Editing a helical minibinder against a Flavobacterium DUF4168 protein

The binder covers a surface made of two parts of its target, a DUF4168 domain-containing protein from Flavobacterium. One is a largely hydrophobic helix near the N-terminus. The other is a later helical stretch where nonpolar side chains lie among charged and polar ones.

The target sequence is: MKNFLVVGILFFSLVSFAQKTTQATLTSPQTTKSAGIDVKKVESNLEELSTVLTLTEQQRESFKELFTTKYRLLNEATGGSEERKEIIYQTIARKIEASIPADQFEKLKANKEVFHNITH

The starting binder, 89 residues long, is: SDVERFLRIMFRIYDVLQRINRAGSKEEELRYAREALELYKEVKPLARGNAEARELFDLAVIAILESLEKEPEFREILREMYRLSKELN

Here is the predicted structure of the unmutated complex.
């Protein structure tokens, strides 16, 4: 059963990317609030991010979803390889990079402690 | 276009991942894993230069690791998958 979680996320993400790239009018929905995710950890990530960047309400909701996905992936990786965890950290960093202007991303990366905490 | 080709190969990767998860024997599983590796190699350069495409590539690597990392027979294939993801940076 674990084998289907990340494959399912991949499929949904591919469909969303395909719609966006082909300029289809269907907006990718999203996200689901997953049972068993530690909401306090997600809120802590949002609070730390907010010390470095000023987020709109829309950005705040998007990052809430991103951090929820991060912890879902990390929870499924418990007991898994360090290589899988490293790729999770990398994909979260890339998603953050894609979500904000480059100057804001560089400002965020310069705060190494915050950047570490929100990608890990 | 490169975007269309990227998507076509990524959906083939998705299909092969489903076959890995449903394989009825270790021999089938290994055959599909090798097929997947070739598709990952083919799609990797198409992800370059697009942060969202690079993210999708990494998610596909996470998926095959999740499926196979507990099975020592796949250690070498998965090491190669990991290298592909790191090289894309």
């Amino acid at each position: 059963m674990k084998n289907f979680l990340v494959v399912g996320i991949l499929f949904f993400s591919l469909v969303s990317f395909a719609q966006k790239t082909t300029q289809a009018t269907l907006t990718s929905p999203q996200t689901t609030k997953s049972a068993g995710i530690d909401v306090k950890k997600v809120e802590s990530n949002l609070e730390e991010l907010s010390t470095v960047l000023t987020l709109t309400e829309q950005q705040r909701e998007s990052f809430k979803e991103l951090f929820t996905t991060k912890y879902r992936l990390l929870n499924e990786a418990t007991g898994g390889s360090e290589e899988r965890k490293e790729i999770i950290y990398q994909t979260i960093a890339r998603k953050i990079e894609a979500s904000i202007p480059a100057d804001q991303f560089e400002k965020l990366k310069a705060n190494k402690e915050v950047f570490h905490n929100i990608t890990h | 276009s490169d975007v269309e080709r990227f998507l076509r190969i990524m959906f083939r990767i998705y299909d092969v991942l489903q076959r890995i998860n449903r394989a009825g024997s270790k021999e089938e599983e290994l055959r599909y894993a090798r097929e997947a590796l070739e598709l990952y190699k083919e799609v990797k350069p198409l992800a370059r230069g697009n942060a969202e495409a690079r993210e999708l590539f990494d998610l596909a690597v996470i998926a095959i690791l999740e499926s196979l990392e507990k099975e020592p027979e796949f250690r070498e294939i998965l090491r190669e998958m990991y290298r592909l993801s790191k090289e894309l940076n």

Binder helix 1 lies along the target's N-terminal helix, helix 3 touches both parts, and helix 4 meets the later stretch. The structures and outcomes here are all computed, with no affinity measurements behind them. Each candidate carries one edit to the binder and is compared with the baseline, the best design up to that point.

Following I62Q, the complex shows greatly impaired binding in the prediction. Binder I62, on helix 3, packs against target V6, R84, I87, I88 and T91, whereas the glutamine candidate cannot be placed with confidence. A polar amide is probably a poor occupant of this mostly nonpolar site. The baseline keeps I62.

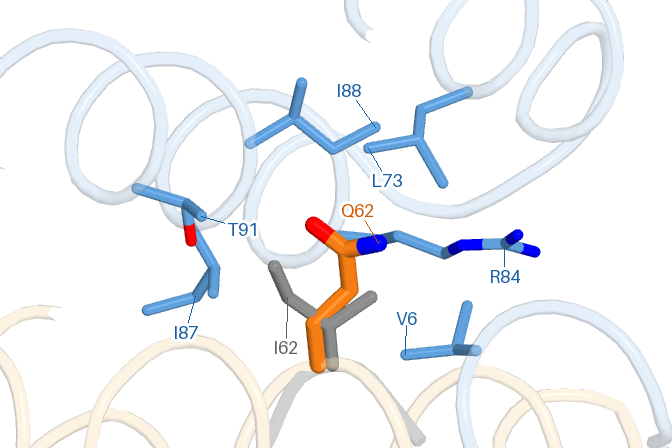
Binder edit I62Q, with the old side chain in gray, the new one in orange, and target V6, L73, R84, I87, I88 and T91 in blue. The close-ups each come from a single predicted structure, whose polar contacts are dashed; the description keeps to bonds found in a majority of the models.

Should E69H be made, recognition of the target is predicted to deteriorate. Binder E69, in the loop after helix 3, hydrogen-bonds to target S81 and forms a salt bridge with R84. Histidine yields no reliable pose, perhaps because it lacks the negative charge that pairs with the arginine. The glutamate stays.

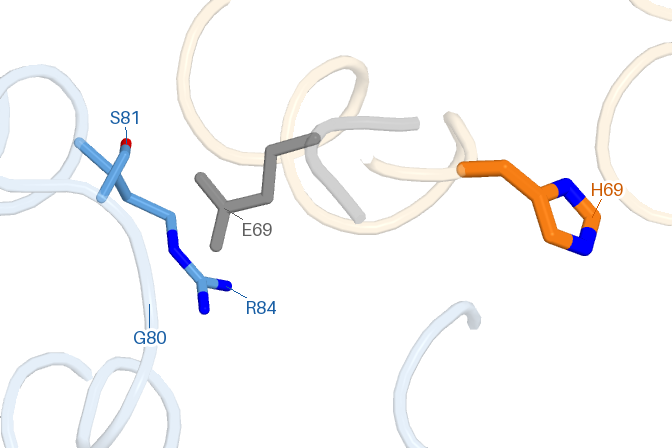
E69H laid onto the earlier design's pose, beside target G80, S81 and R84.

Taken on its own, L59N appears to disfavor binding in the model. Binder L59, on helix 3, rests against target I9 and L10, and with asparagine the arrangement of the complex becomes uncertain. These hydrocarbon neighbors offer an amide no side-chain hydrogen bonds, which may explain the loss.

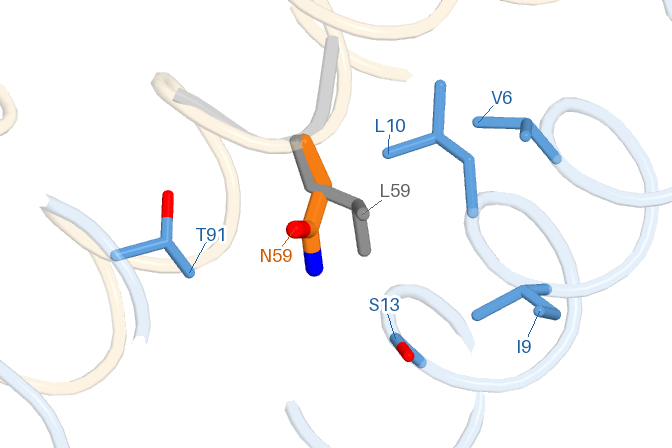
L59N with target V6, I9, L10, S13 and T91.

Introduce L59R and what you get is a steep decline in predicted binding. Again no trustworthy pose replaces the leucine's packing on target I9 and L10. Both substitutions suggest that this position prefers a nonpolar side chain, with a long, charged one especially costly. The baseline is still the starting design.

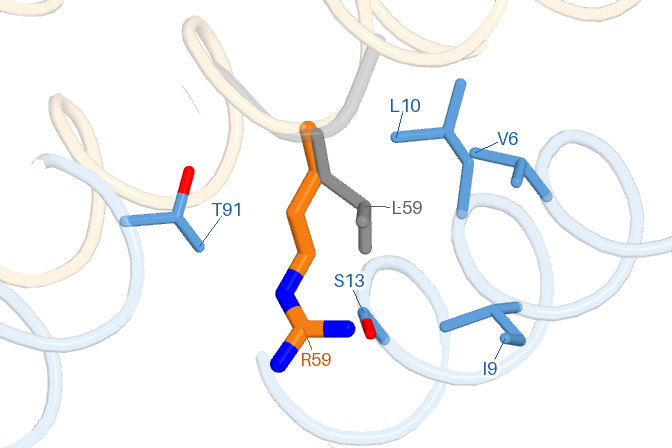
L59R with target V6, I9, L10, S13 and T91.

Following L65F, the modelled complex shows improved binding. Leucine at this helix 3 position touches only target R84, while phenylalanine reaches E83, R84 and I87. The broad ring plausibly covers both the isoleucine and the hydrocarbon stems of the charged residues. Although nearby contacts with target T91 and I87 drop away, this candidate becomes the baseline.

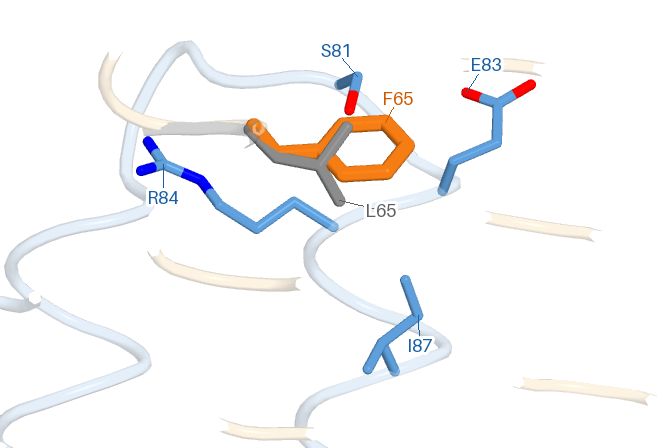
L65F with target S81, E83, R84 and I87.

Should E66D be made, recognition is expected to improve greatly. In the current baseline, binder E66 on helix 3 packs on target N3, V6 and R84 and hydrogen-bonds to the V6 backbone. Aspartate gives up that bond and the N3 contact but forms a salt bridge with R84, while remaining near the like-charged target E76. The shorter side chain may position its charge better, though the starting design's glutamate also made this bridge. D66 joins F65 in the baseline.

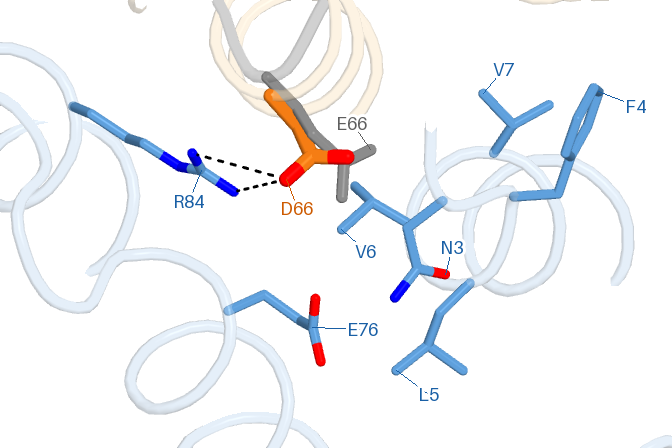
E66D with target N3, F4, L5, V6, V7, E76 and R84.

Taken on its own, I20R appears to disfavor predicted binding strongly. Binder I20, on helix 1, only grazes target K2, and arginine finds no lasting partner. Elsewhere, binder R22, S67 and E69 lose contacts with target F4, K2 and G80, respectively. The slight direct contact does not explain so large an effect, and the edit is dropped.

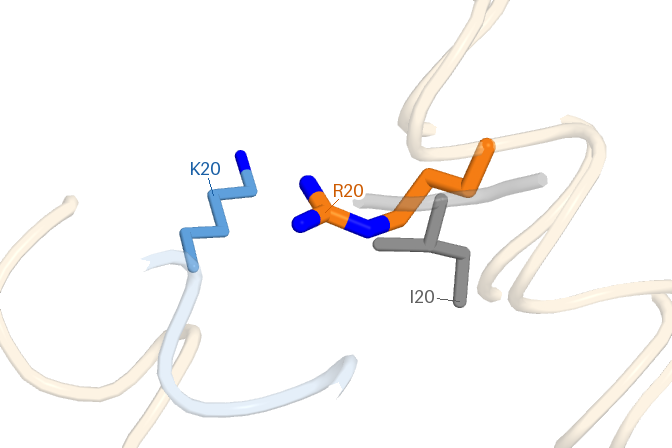
I20R, with the old binder laid onto the new pose and target K20 drawn.

Introduce S85M and the result is a large decline in computed binding. Binder S85, on helix 4, packs on target I87 and hydrogen-bonds to Q90. Methionine keeps only the packing, and the salt bridge from binder R54 to target E97 also disappears. New hydrogen bonds from binder N89 do not compensate. The site seems to suit a small polar residue, so serine remains.

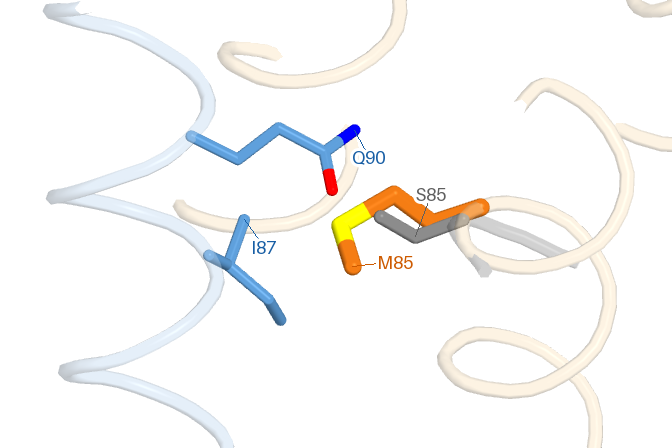
S85M with target I87 and Q90.

Following A60L, the complex is predicted to show severely impaired binding. Binder A60, on helix 3, sits against target L10, and leucine leaves the pose unresolved. Since both side chains are nonpolar, crowding is the likely problem. Alanine is retained.

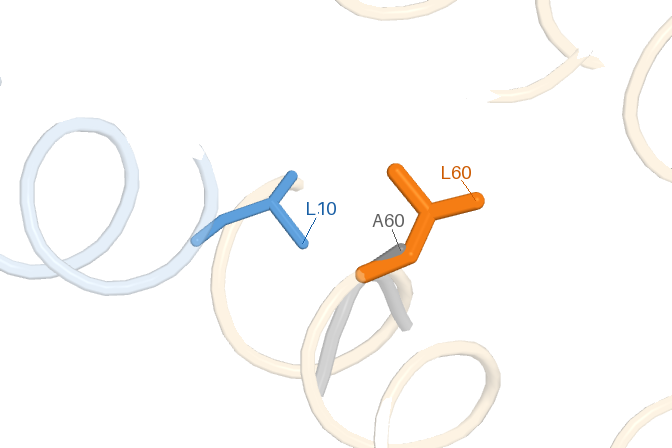
A60L with target L10.

Should K86R be made, predicted recognition will continue essentially unaltered. Binder K86, on helix 4, forms a salt bridge with target E86, whereas arginine merely brushes E86 and Q90. The bridge may be worth little, or new contacts from binder E55 and D58 may offset its loss. The baseline stands.

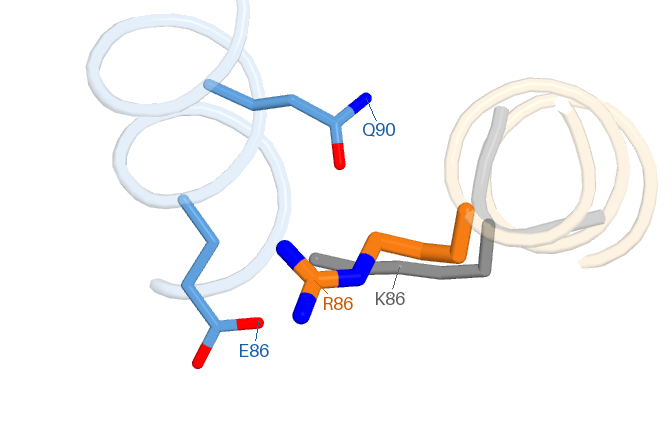
K86R with target E86 and Q90.

Taken on its own, Y14W appears to be binding-neutral in the calculation. Binder Y14, on helix 1, packs on target V7 and F11, and tryptophan adds L10. This hydrophobic patch seems to accept either ring, but the extra contact brings no clear benefit, and tyrosine stays.

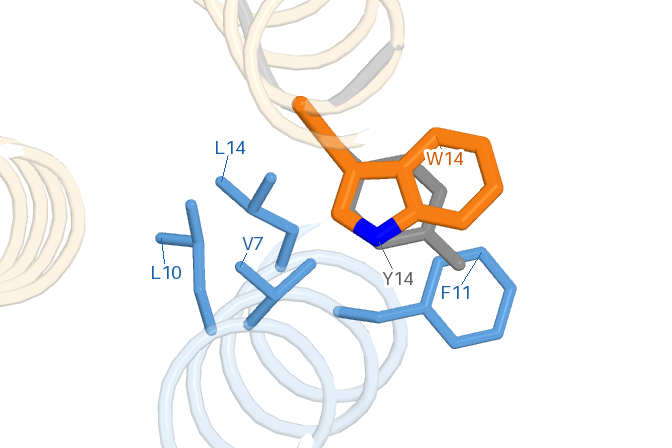
Y14W with target V7, L10, F11 and L14.

Introduce F6Q and predicted binding falls sharply. Binder F6, on helix 1, packs against target F17, which glutamine scarcely reaches. Farther along the helix, binder F11 loses its contacts with target F11 and V15. The aromatic pair probably helps seat this helix, and F6 is kept.

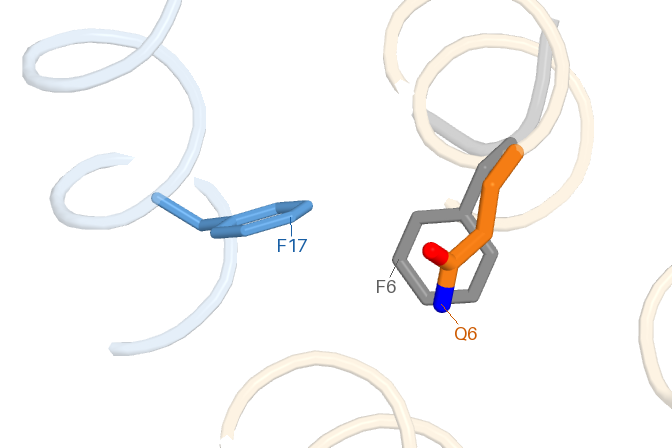
F6Q with target F17.

Following L88E, the complex shows about the same computed binding. Binder L88, in the C-terminal loop, makes a backbone hydrogen bond to target R94, while glutamate makes only a glancing contact despite its complementary charge. Binder S85 also loses its hydrogen bond to target Q90, so that bond alone is unlikely to explain the S85M result. The edit is not adopted.

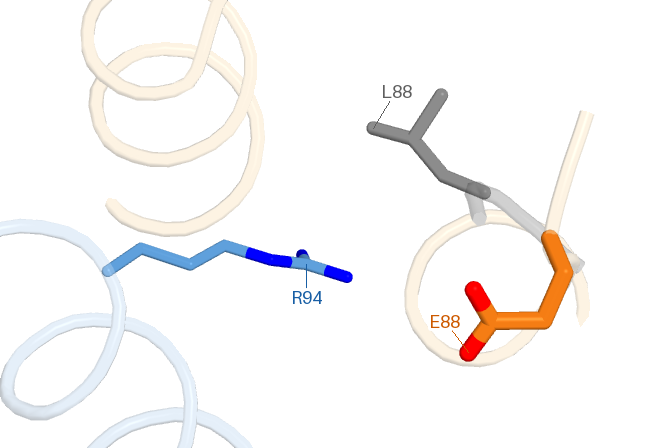
L88E with target R94.

Should Y82R be made, recognition is predicted to deteriorate markedly. Binder Y82, on helix 4, packs on target E83 and I87 and hydrogen-bonds to E86. Arginine retains the packing and forms a salt bridge with E86, but binder A51 and S85 lose touch with target E97 and I87, respectively. The local contacts do not account for the decline, though a flat ring may fit better than a flexible chain. Tyrosine remains.

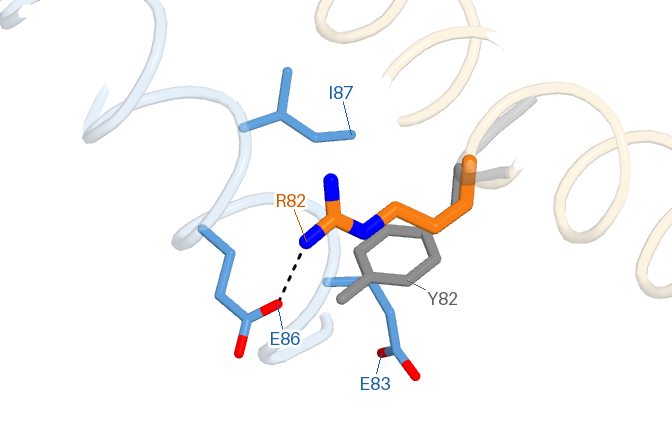
Y82R with target E83, E86 and I87.

Taken on its own, F65R appears to disfavor binding heavily in the model. The phenylalanine's packing on target E83, R84 and I87 gives way to no consistent contact, and the binder shifts on the target. Arginine might in principle pair with target E83, but it would also bring a positive charge close to R84 and remove the ring that covers I87. The baseline keeps F65.

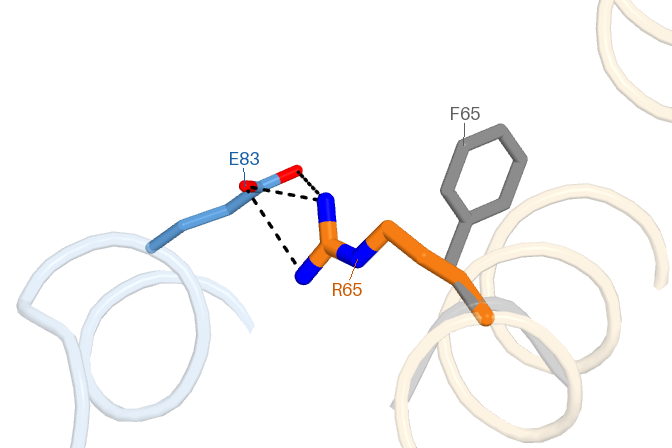
F65R, with the old binder laid onto the new pose and target E83 drawn.

Introduce F65Q and what you get is a large drop in expected binding. With glutamine in place of the ring that spans target E83, R84 and I87, no dependable pose emerges. Glutamine is uncharged, so repulsion cannot be the whole story at this position. The order of phenylalanine, then leucine, then the polar residues points to a need for broad nonpolar surface. F65 stays.

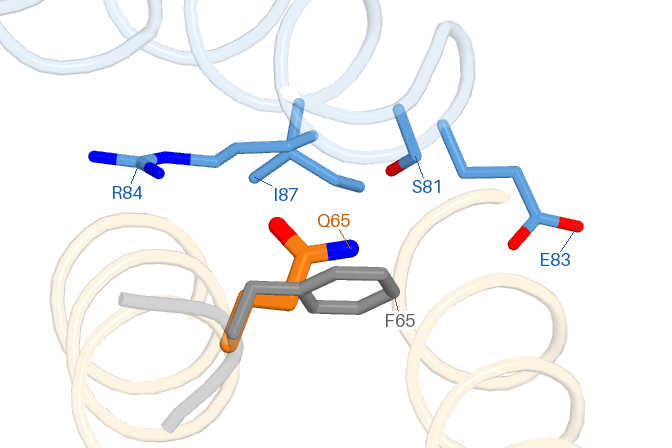
F65Q with target S81, E83, R84 and I87.

Following K70R, the complex shows practically unchanged binding in the prediction. Binder K70, in the loop after helix 3, hardly contacts target T78. Arginine hydrogen-bonds to the backbone of target E76 and T78 but also approaches the positive R84. These effects may cancel, and the baseline is left as it is.

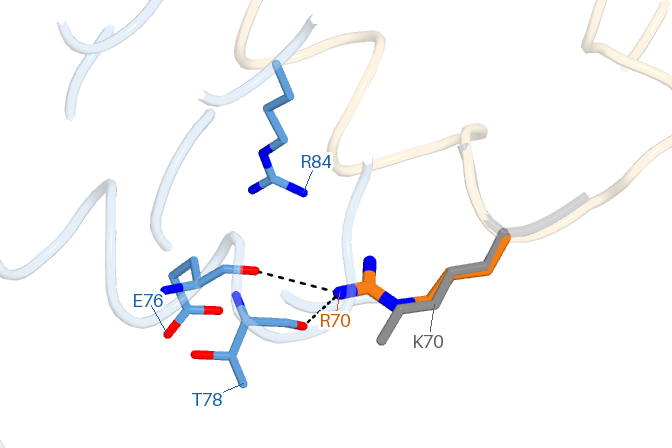
K70R with target E76, T78 and R84.

Should I62T be made, modelled recognition will deteriorate substantially. Binder I62 now packs on target L73, I87, I88 and T91, of which threonine reaches only I88. Threonine shares isoleucine's branching but is smaller and more polar. Together with I62Q, this suggests that the site needs filling with hydrocarbon, and isoleucine is retained.

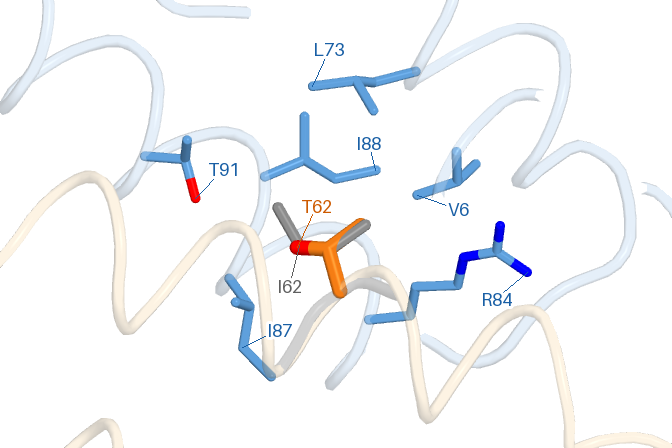
I62T with target V6, L73, R84, I87, I88 and T91.

Taken on its own, E55H appears to favor predicted binding strongly. Binder E55, on helix 3, packs on target R94 and K95 without forming a salt bridge in this baseline. Histidine keeps that packing and adds both packing and hydrogen bonds with target T91, including its backbone. Meanwhile, binder E52 switches its salt bridge from target K20 to K95, and binder L59 loses contact with target L10 and L73. The compact polar ring probably uses this site better than glutamate's charge does. The edit is carried forward.

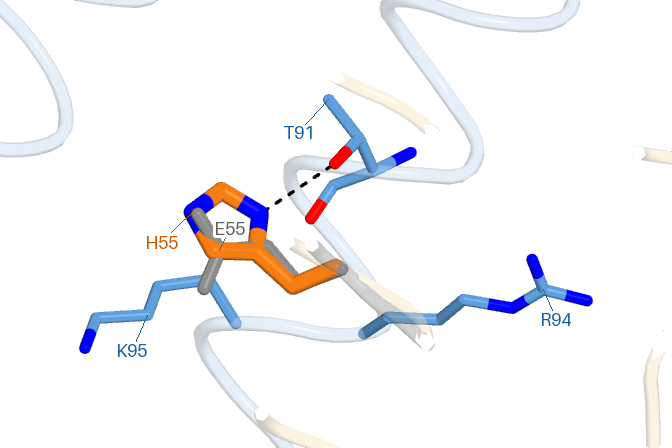
E55H with target T91, R94 and K95.

The best design combines L65F, E66D and E55H, all on helix 3. It has a confidently modelled interface and is predicted to bind far better than the starting design.

Its sequence is: SDVERFLRIMFRIYDVLQRINRAGSKEEELRYAREALELYKEVKPLARGNAEARHLFDLAVIAIFDSLEKEPEFREILREMYRLSKELN

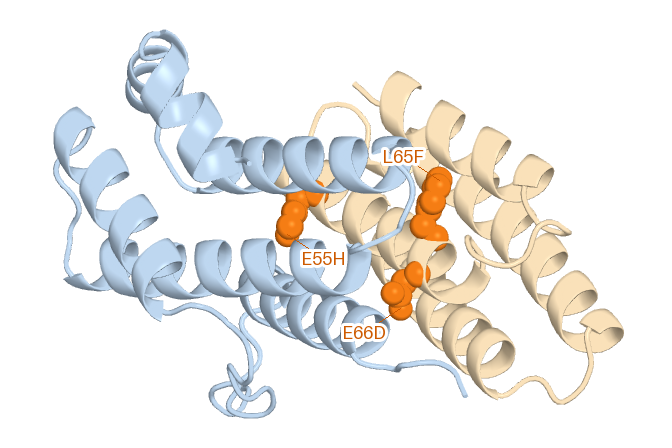
The whole final complex, with the target in pale blue, the binder in pale orange, and the side chains that differ from the start as orange spheres.

For this target, the predictions favor a binder whose helix 3 supplies well-fitted nonpolar side chains: isoleucine at 62 against target L73, I87, I88 and T91, phenylalanine at 65 across target E83, R84 and I87, and a small alanine at 60 against target L10. Leucine is preferred at binder position 59, although its direct contacts fade in the final model. On the flanking helices, they favor binder F6 against target F17, and binder Y82 and the small S85 beside target I87.

Around this packing, the favored polar groups are binder D66 and E69 paired with target R84, and binder H55 hydrogen-bonded to target T91. Binder positions 14, 70, 86 and 88 tolerate the substitutions tried. The predictions argue against polar or charged residues at binder positions 6, 59, 62 and 65, added bulk at 60 or 85, arginine at 20 or 82, and loss of the acid at 69. They also caution against counting on an extra salt bridge or hydrogen bond, since neither reliably improves predicted binding.